Side-chain replacements in a minibinder against a CDGSH zinc finger

The target was a bacterial iron-binding zinc finger of the CDGSH type: MEEPERPQLSPYQVELEEGKRYAWCRCGRSEKQPFCDGKHAGTGIEPLLFTAERTETALLCGCKDTGDPPYCDGSHLMLF

The starting design was an 87-residue minibinder: SRRRQIRLIMRFIRRLMRDFRQGRLSRRIVERGAREVEREITNPILRRILVEMAMELEILLSAENPSLRNIERIMERTLEMLERMLQ

Modelled complex:
């Protein structure tokens, strides 16, 4: 099982729509960060599938070390 | 001292969390408070932690429908990390 890549340490600002399904990239290899584009294949790392419960602005994890995936929880602050 | 600076940031975060629980946290409160605390922070790592946390909170607090879970988690985790740095 491979370790995730870190496309950026800081989070991605996204607009989530209630009821819409998303695939958060966990492996870090997507060219469409923070969302999956299929490049996780062969890594042993699967994207996180979730349905947005509210229409809201969110910061999603870019460093892939969050303790609350897919959301940023500040974990990237210790990676400097 | 580094430990004093850590404690200053922790006190600031606890104040922000109190304002959040009371429904009174705003972008302006974060911006002004962070600026005041920053004057006392000379450690470059700690300064970056403070500034980055404040920036992320301001982004969320400026949104029309911010993720409240996001706001709370950023503050909680940052406080936890700083507490570990004091150990």
């Amino acid at each position: 099982m491979e370790e995730p890549e870190r496309p950026q340490l800081s989070p991605y600002q996204v607009e989530l729509e209630e009821g819409k399904r998303y695939a958060w990239c966990r492996c870090g290899r997507s060219e469409k960060q923070p969302f999956c584009d299929g490049k996780h294949a062969g890594t042993g790392i699967e994207p996180l599938l979730f349905t947005a419960e509210r229409t809201e602005t969110a910061l999603l994890c870019g460093c892939k070390d969050t303790g609350d995936p897919p959301y940023c929880d500040g974990s990237h602050l210790m990676l400097f | 001292s580094r430990r004093r600076q850590i404690r200053l940031i922790m006190r600031f975060i606890r104040r922000l969390m109190r304002d959040f629980r009371q429904g009174r946290l705003s972008r302006r409160i974060v911006e002004r408070g962070a600026r005041e605390v920053e004057r006392e922070i000379t450690n470059p790592i700690l300064r970056r932690i403070l500034v980055e946390m404040a920036m992320e909170l301001e982004i969320l607090l400026s949104a029309e429908n911010p993720s409240l879970r996001n706001i709370e988690r950023i503050m909680e985790r940052t406080l936890e990390m700083l507490e570990r740095m004091l150990q």

The site combined a target strand (Glu56 to Leu59), a loop (Asp68 to Gly74) and a short helix (Ser75 to Met78), flanked by Pro11 and Phe80. The binder met it with helices 3 and 4, and the loop between them hydrogen-bonded to the backbone of target Thr57. All structures and binding outcomes here came from computation, not experiment.

Trial 1, I45R+M81I, outperformed the starting design in silico and became the working design. In binder helix 3, Ile45 had made no steady contact, whereas the longer Arg45 lay against target Phe80 and hydrogen-bonded to its backbone. In helix 4, Ile81 touched target Leu77 and Met78 as methionine had. The new contacts suggested arginine helped, but neither replacement was tested alone.

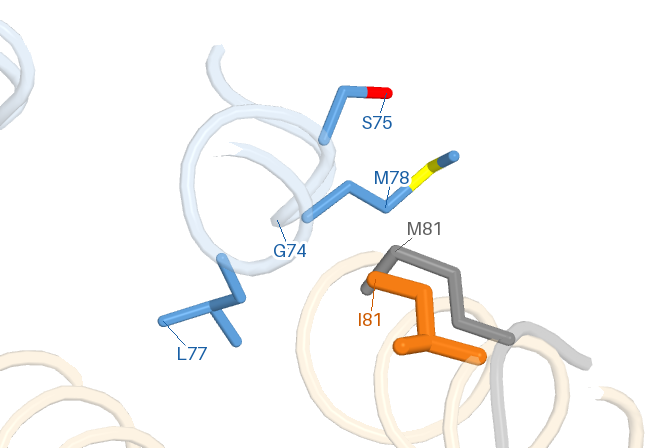
M81I near target Leu77 and Met78, with the old side chain gray, the new one orange and target residues blue. The close-ups each come from a single predicted structure, whose polar contacts are dashed; the text follows the consensus of the predictions, so the two can differ.

Trial 2, R45I+E56D, was predicted to impair binding and was dropped. Restoring isoleucine gave up the hold on target Phe80. In binder helix 3, Asp56 kept glutamate's contacts with target Pro11, Leu59 and His76, but binder Ile81 lost target Leu77. Either replacement could have contributed.

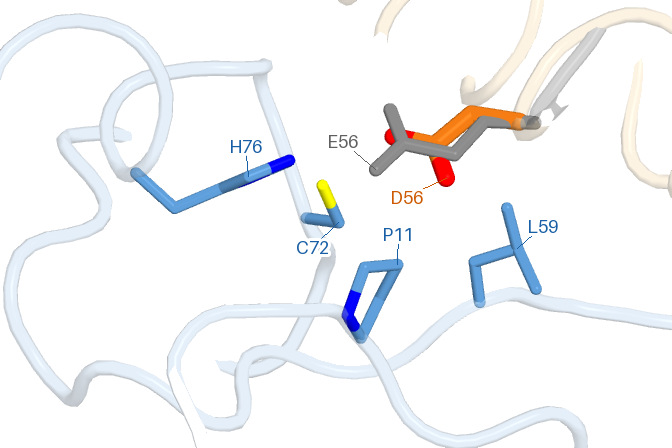
E56D near target Pro11, Leu59 and His76.

In trial 3, R69E underperformed in silico and was discarded. Binder Arg69, in helix 4, had formed a salt bridge with target Asp68 and touched Tyr71. The variant could not be placed reliably, though repulsion between glutamate and that aspartate was a plausible cause.

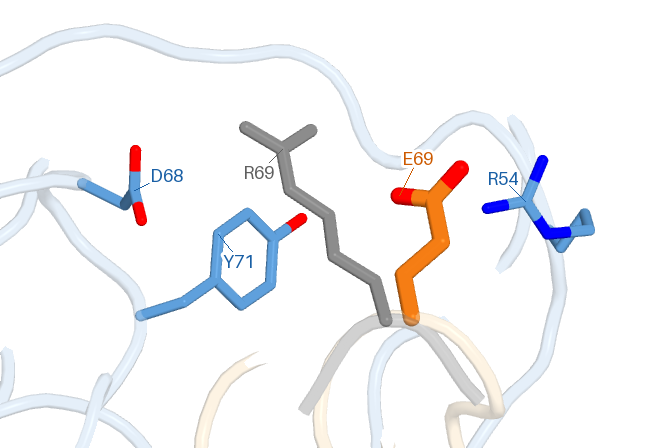
R69E near target Asp68 and Tyr71.

Trial 4, I74A, was predicted to weaken binding and was not kept. Ile74 of binder helix 4 had rested on target Cys72. Alanine may have been too small to fill that space, but the variant's placement was too uncertain to tell.

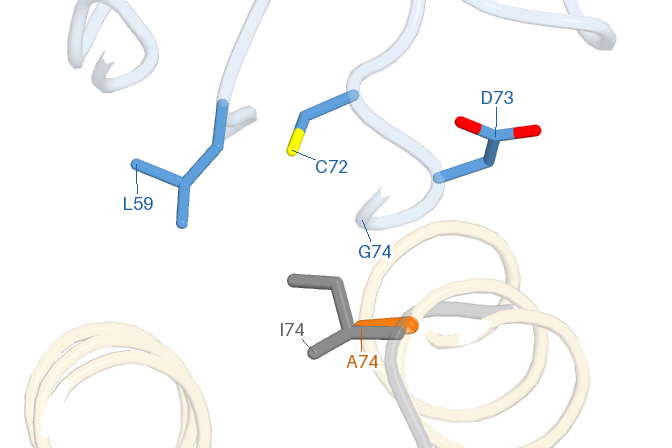
I74A near target Cys72 and Asp73.

Trial 5, A63L+I74L, underperformed the working design in silico and was set aside. Leu63 in the binder loop touched only target Thr57, as alanine had. Binder Leu74 lost target Cys72 and merely grazed Asp73, Gly74 and Leu77. Since leucine and isoleucine are the same size, shape may have mattered, although A63L confounded the comparison.

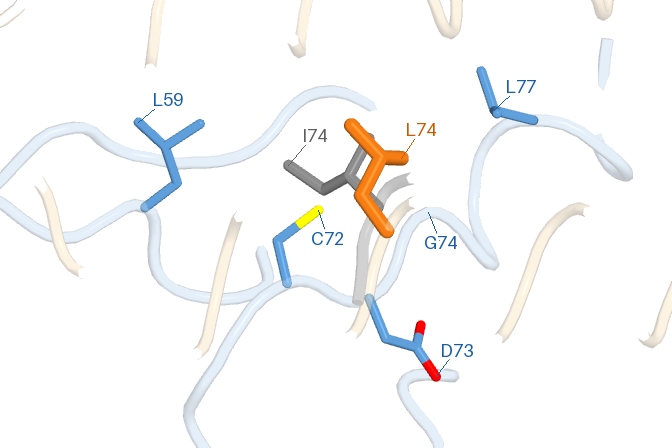
I74L near target Cys72, Asp73, Gly74 and Leu77.

Trial 6, R48G+I59Y, was predicted to improve binding, and both replacements were carried forward. In binder helix 3, Gly48 surrendered most of arginine's contact with target Phe80. Where binder Ile59 had reached only target Gln13, tyrosine also covered Thr57 and Leu59, and binder Glu52 gained a hydrogen bond to target Ser10. A broad ring lying across the strands was a plausible, though not isolated, source of the gain.

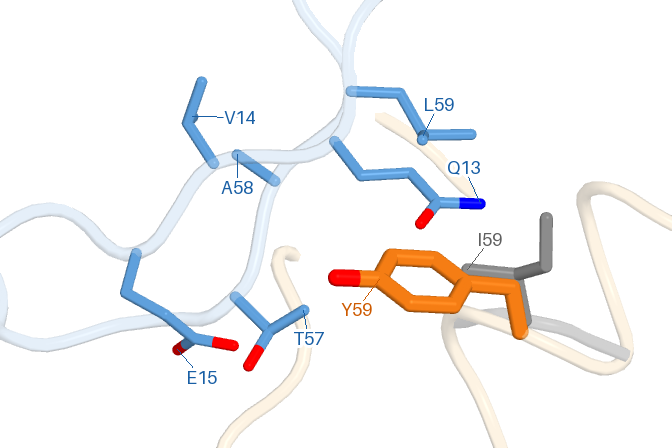
I59Y near target Gln13, Thr57 and Leu59.

Trial 7, N65K, left predicted binding about the same and was not adopted. This binder loop residue hydrogen-bonded to target Thr57 backbone to backbone, which lysine did just as asparagine had.

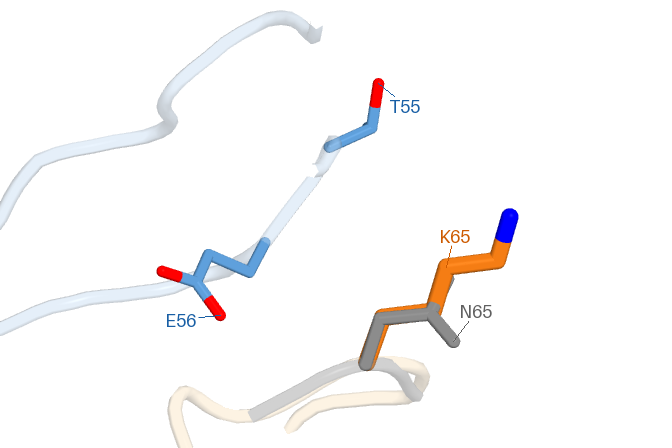
N65K near target Thr55 and Glu56.

In trial 8, E56D alone underperformed by a large margin in silico and was rejected. One carbon shorter than glutamate, binder Asp56 kept target Leu59 but lost Pro11 and the hydrogen bond to His76. Binder Glu52, Ile74 and Ile81 each lost a contact too. With the charge unchanged, insufficient reach was the likely problem.

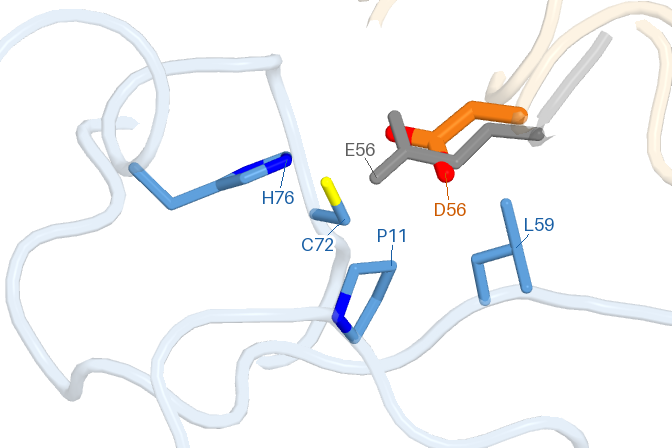
E56D near target Pro11, Leu59 and His76.

Trial 9, E52D+P66N, was predicted to impair binding severely and was dropped. Glu52 of binder helix 3 had hydrogen-bonded to target Ser10 and lain against Leu77 and Phe80, while binder loop Pro66 had only brushed the target strand. No dependable pose emerged. A shorter acid or a more flexible loop could have been responsible.

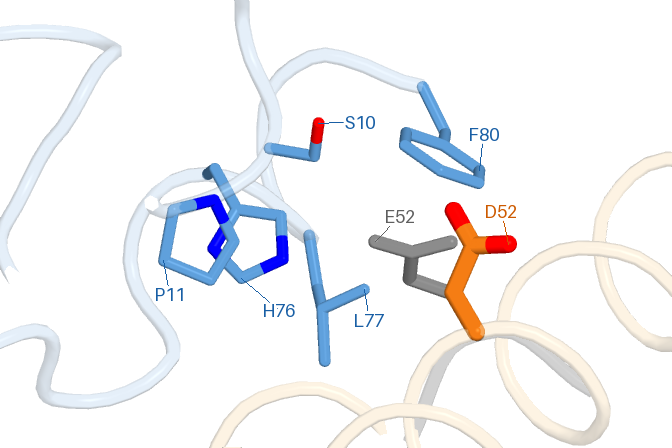
E52D near target Ser10, Leu77 and Phe80.

Trial 10, R69Y, performed about equally in silico, so arginine stayed. Binder Tyr69 exchanged the salt bridge with target Asp68 for a hydrogen bond and still touched Tyr71. Together with R69E, this suggested that the position did not need a positive charge but tolerated a negative one poorly.

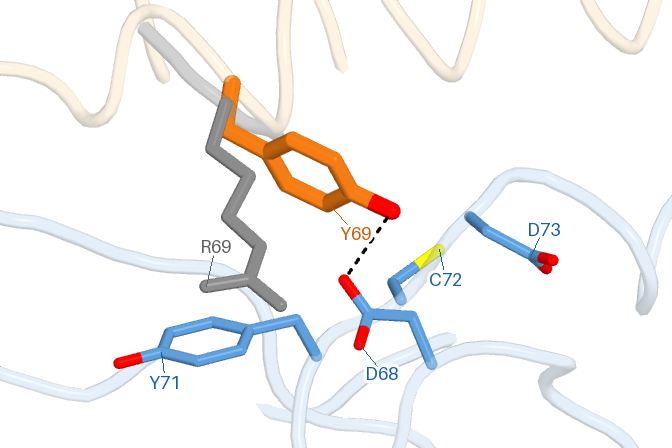
R69Y near target Asp68 and Tyr71.

Trial 11, Y59M+I81M, greatly underperformed in silico and was discarded. Binder Met59 kept target Gln13 but lost Thr57 and Leu59, and binder Met81 kept target Met78 but lost Leu77. The bond from binder Glu52 to target Ser10 also disappeared. Both flexible methionines covered less surface, so the cost could not be assigned to one.

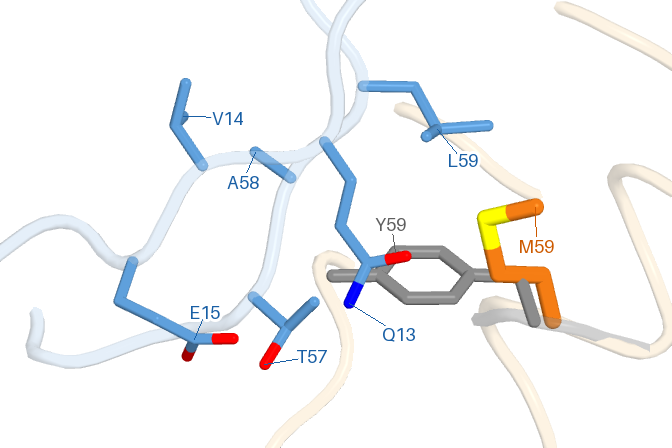
Y59M near target Gln13, Thr57 and Leu59.

For trial 12, E52L+Y59H, the prediction was much weaker binding, and the working design stood. Leucine at binder position 52 could not hydrogen-bond to target Ser10, and histidine offered a smaller ring than tyrosine for the target strands. These explanations remained guesses because the variant had no trustworthy pose.

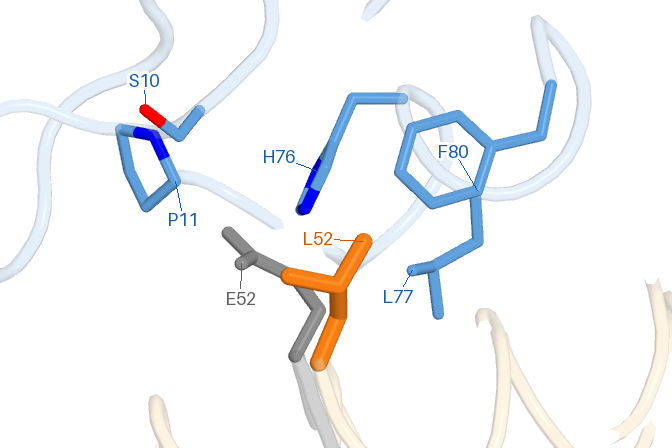
E52L near target Ser10, Leu77 and Phe80.

Trial 13, A63I+I81R, underperformed heavily in silico and was rejected. It put a branched residue in the binder loop beside target Thr57, and a charge where binder Ile81 had met the nonpolar target Leu77 and Met78. Either might have disrupted the fit, and the modelled placement was too uncertain to distinguish them.

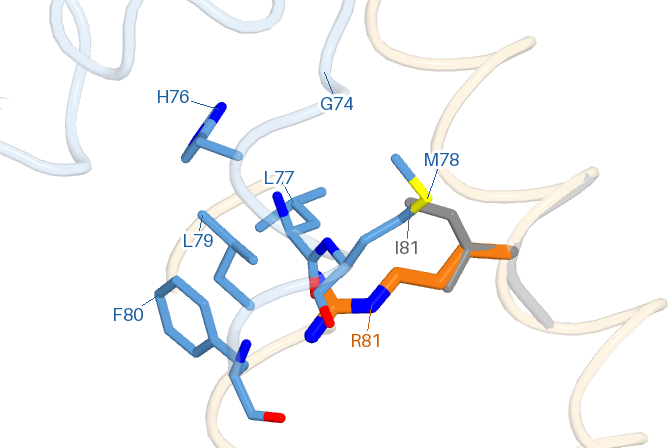
I81R, laid onto the earlier design's pose, near target Leu77 and Met78.

Trial 14, E56M, was predicted to improve binding and entered the working design. Binder Met56 kept target Pro11 and Leu59 and lay against His76 instead of hydrogen-bonding to it. Binder Glu52 took over that hydrogen bond, and binder Ile49 gained target Leu77, although binder Ile74 lost target Cys72. Methionine presumably supplied the reach that aspartate lacked without placing a charge among nonpolar neighbors.

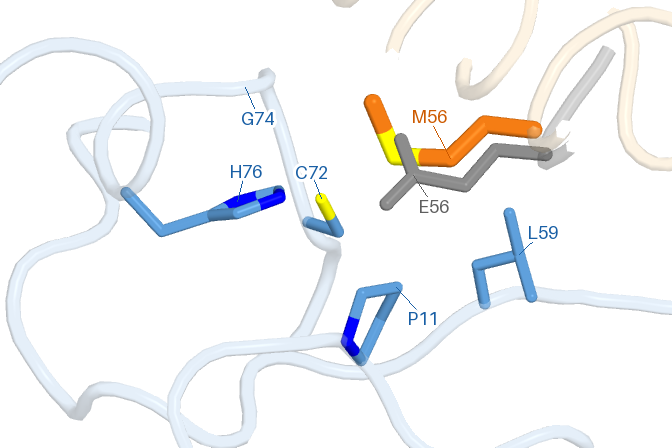
E56M near target Pro11, Leu59 and His76.

Trial 15, E52S+R77G, was predicted to impair binding sharply and was not kept. Binder Ser52 retained only target Phe80, losing Leu77 and the hydrogen bonds to Ser10 and His76. In binder helix 4, Arg77 had touched target Asp73, Gly74 and Met78 and hydrogen-bonded to Ser75, whereas glycine scarcely reached Asp73. Both losses plausibly mattered, and glycine may also have loosened the helix.

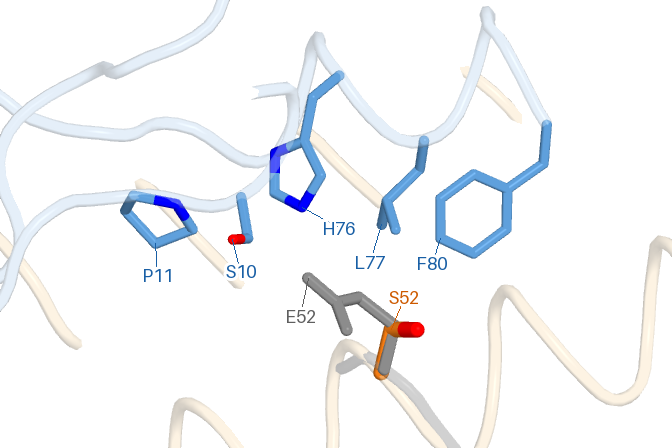
E52S near target Ser10, His76, Leu77 and Phe80.

Trial 16 repeated N65K on the newer working design, with essentially no change in predicted binding. The backbone bond to target Thr57 again persisted, and the binder kept asparagine.

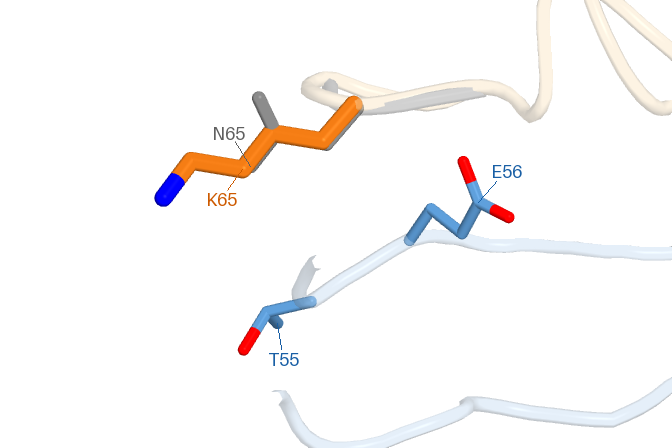
N65K near target Thr55 and Glu56.

Trial 17, D19E+S67R, outperformed the working design in silico and replaced it. Position 19, in binder helix 1, made no steady target contact with either acid. In the binder loop, Arg67 kept serine's contacts, including the backbone bond to target Thr57, while adding a salt bridge to target Glu56 and contact with Tyr71. Binder Arg69 meanwhile lost target Asp68 and Tyr71. The new charge pair was the likelier cause of the gain, though D19E came with it.

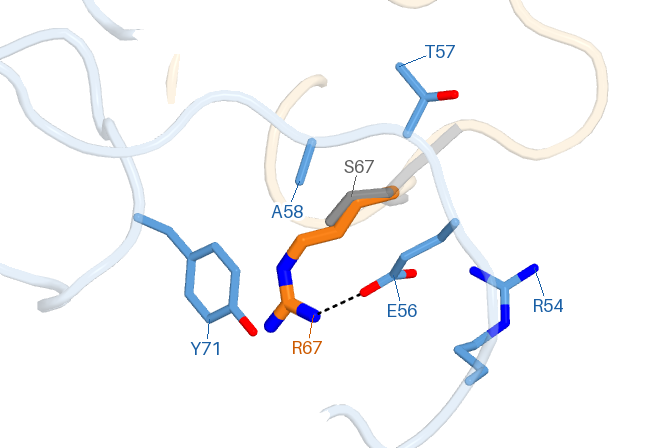
S67R near target Glu56, Thr57 and Tyr71.

Trial 18, R67S+R77H, underperformed in silico and was dropped. Binder Ser67 lost target Tyr71 and the salt bridge to target Glu56. Binder His77 hydrogen-bonded to target Asp73 but lacked arginine's salt bridge to it. Binder Arg69 recovered its bridge to target Asp68, apparently without compensating.

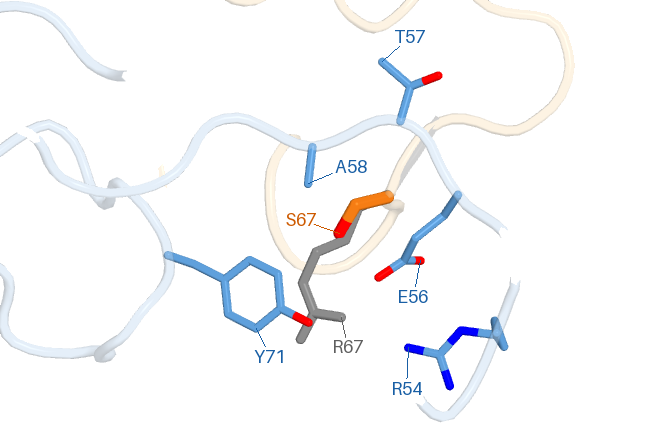
R67S near target Glu56, Thr57 and Tyr71.

Trial 19, I49V+L60I, was predicted to impair binding and was discarded. In binder helix 3, the smaller Val49 only skimmed target Phe80, on which isoleucine had rested. Binder Ile60 kept leucine's contacts with target Thr57, Ala58 and Leu59, but binder Met56 and Tyr59 lost some of theirs. Lost bulk or altered branching could each have loosened the packing.

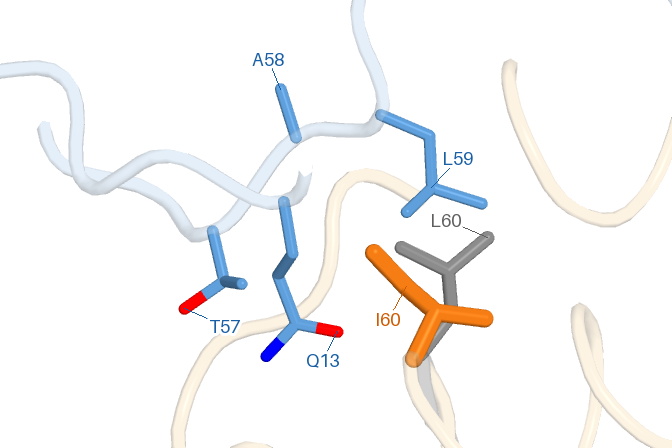
L60I near target Thr57, Ala58 and Leu59.

The best design was therefore that of trial 17, carrying D19E+I45R+R48G+E56M+I59Y+S67R+M81I. It far outperformed the start in silico, with a confidently modelled interface.

Its sequence was: SRRRQIRLIMRFIRRLMREFRQGRLSRRIVERGAREVEREITNPRLRGILVEMAMMLEYLLSAENPRLRNIERIMERTLEILERMLQ

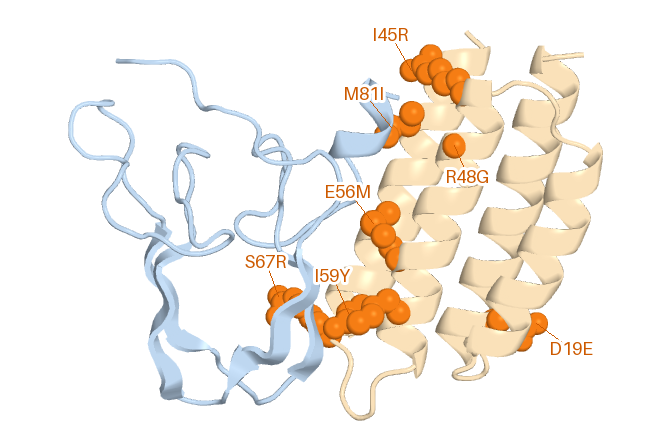
The final complex, with the target pale blue, the binder pale orange and side chains differing from the start as orange spheres.

Overall, the predictions favored a well-filled nonpolar center. At binder position 56, a long, uncharged methionine suited target Pro11, Leu59 and His76. The binder's aromatic Tyr59 and aliphatic Leu60 covered the target strands, its Ile74 met target Cys72, and its Ile49 and Ile81 covered target Phe80, Leu77 and Met78.

Around that center, the favored designs had long polar side chains: binder Glu52 for target Ser10 and His76, binder Arg45 for the backbone at target Phe80, and binder Arg67 and Arg77 for target Glu56 and Asp73. Binder Asn70 and Arg73 also held the site but were never varied. The backbone pairing with target Thr57 accepted either residue tried at binder position 65, and position 69 accepted arginine or tyrosine.

The predictions argued most directly against aspartate at binder position 56, glutamate at 69 and alanine at 74. Shorter side chains at 52, 59 and 77, or a charge at 81, also looked unfavorable, but that evidence came only from paired replacements.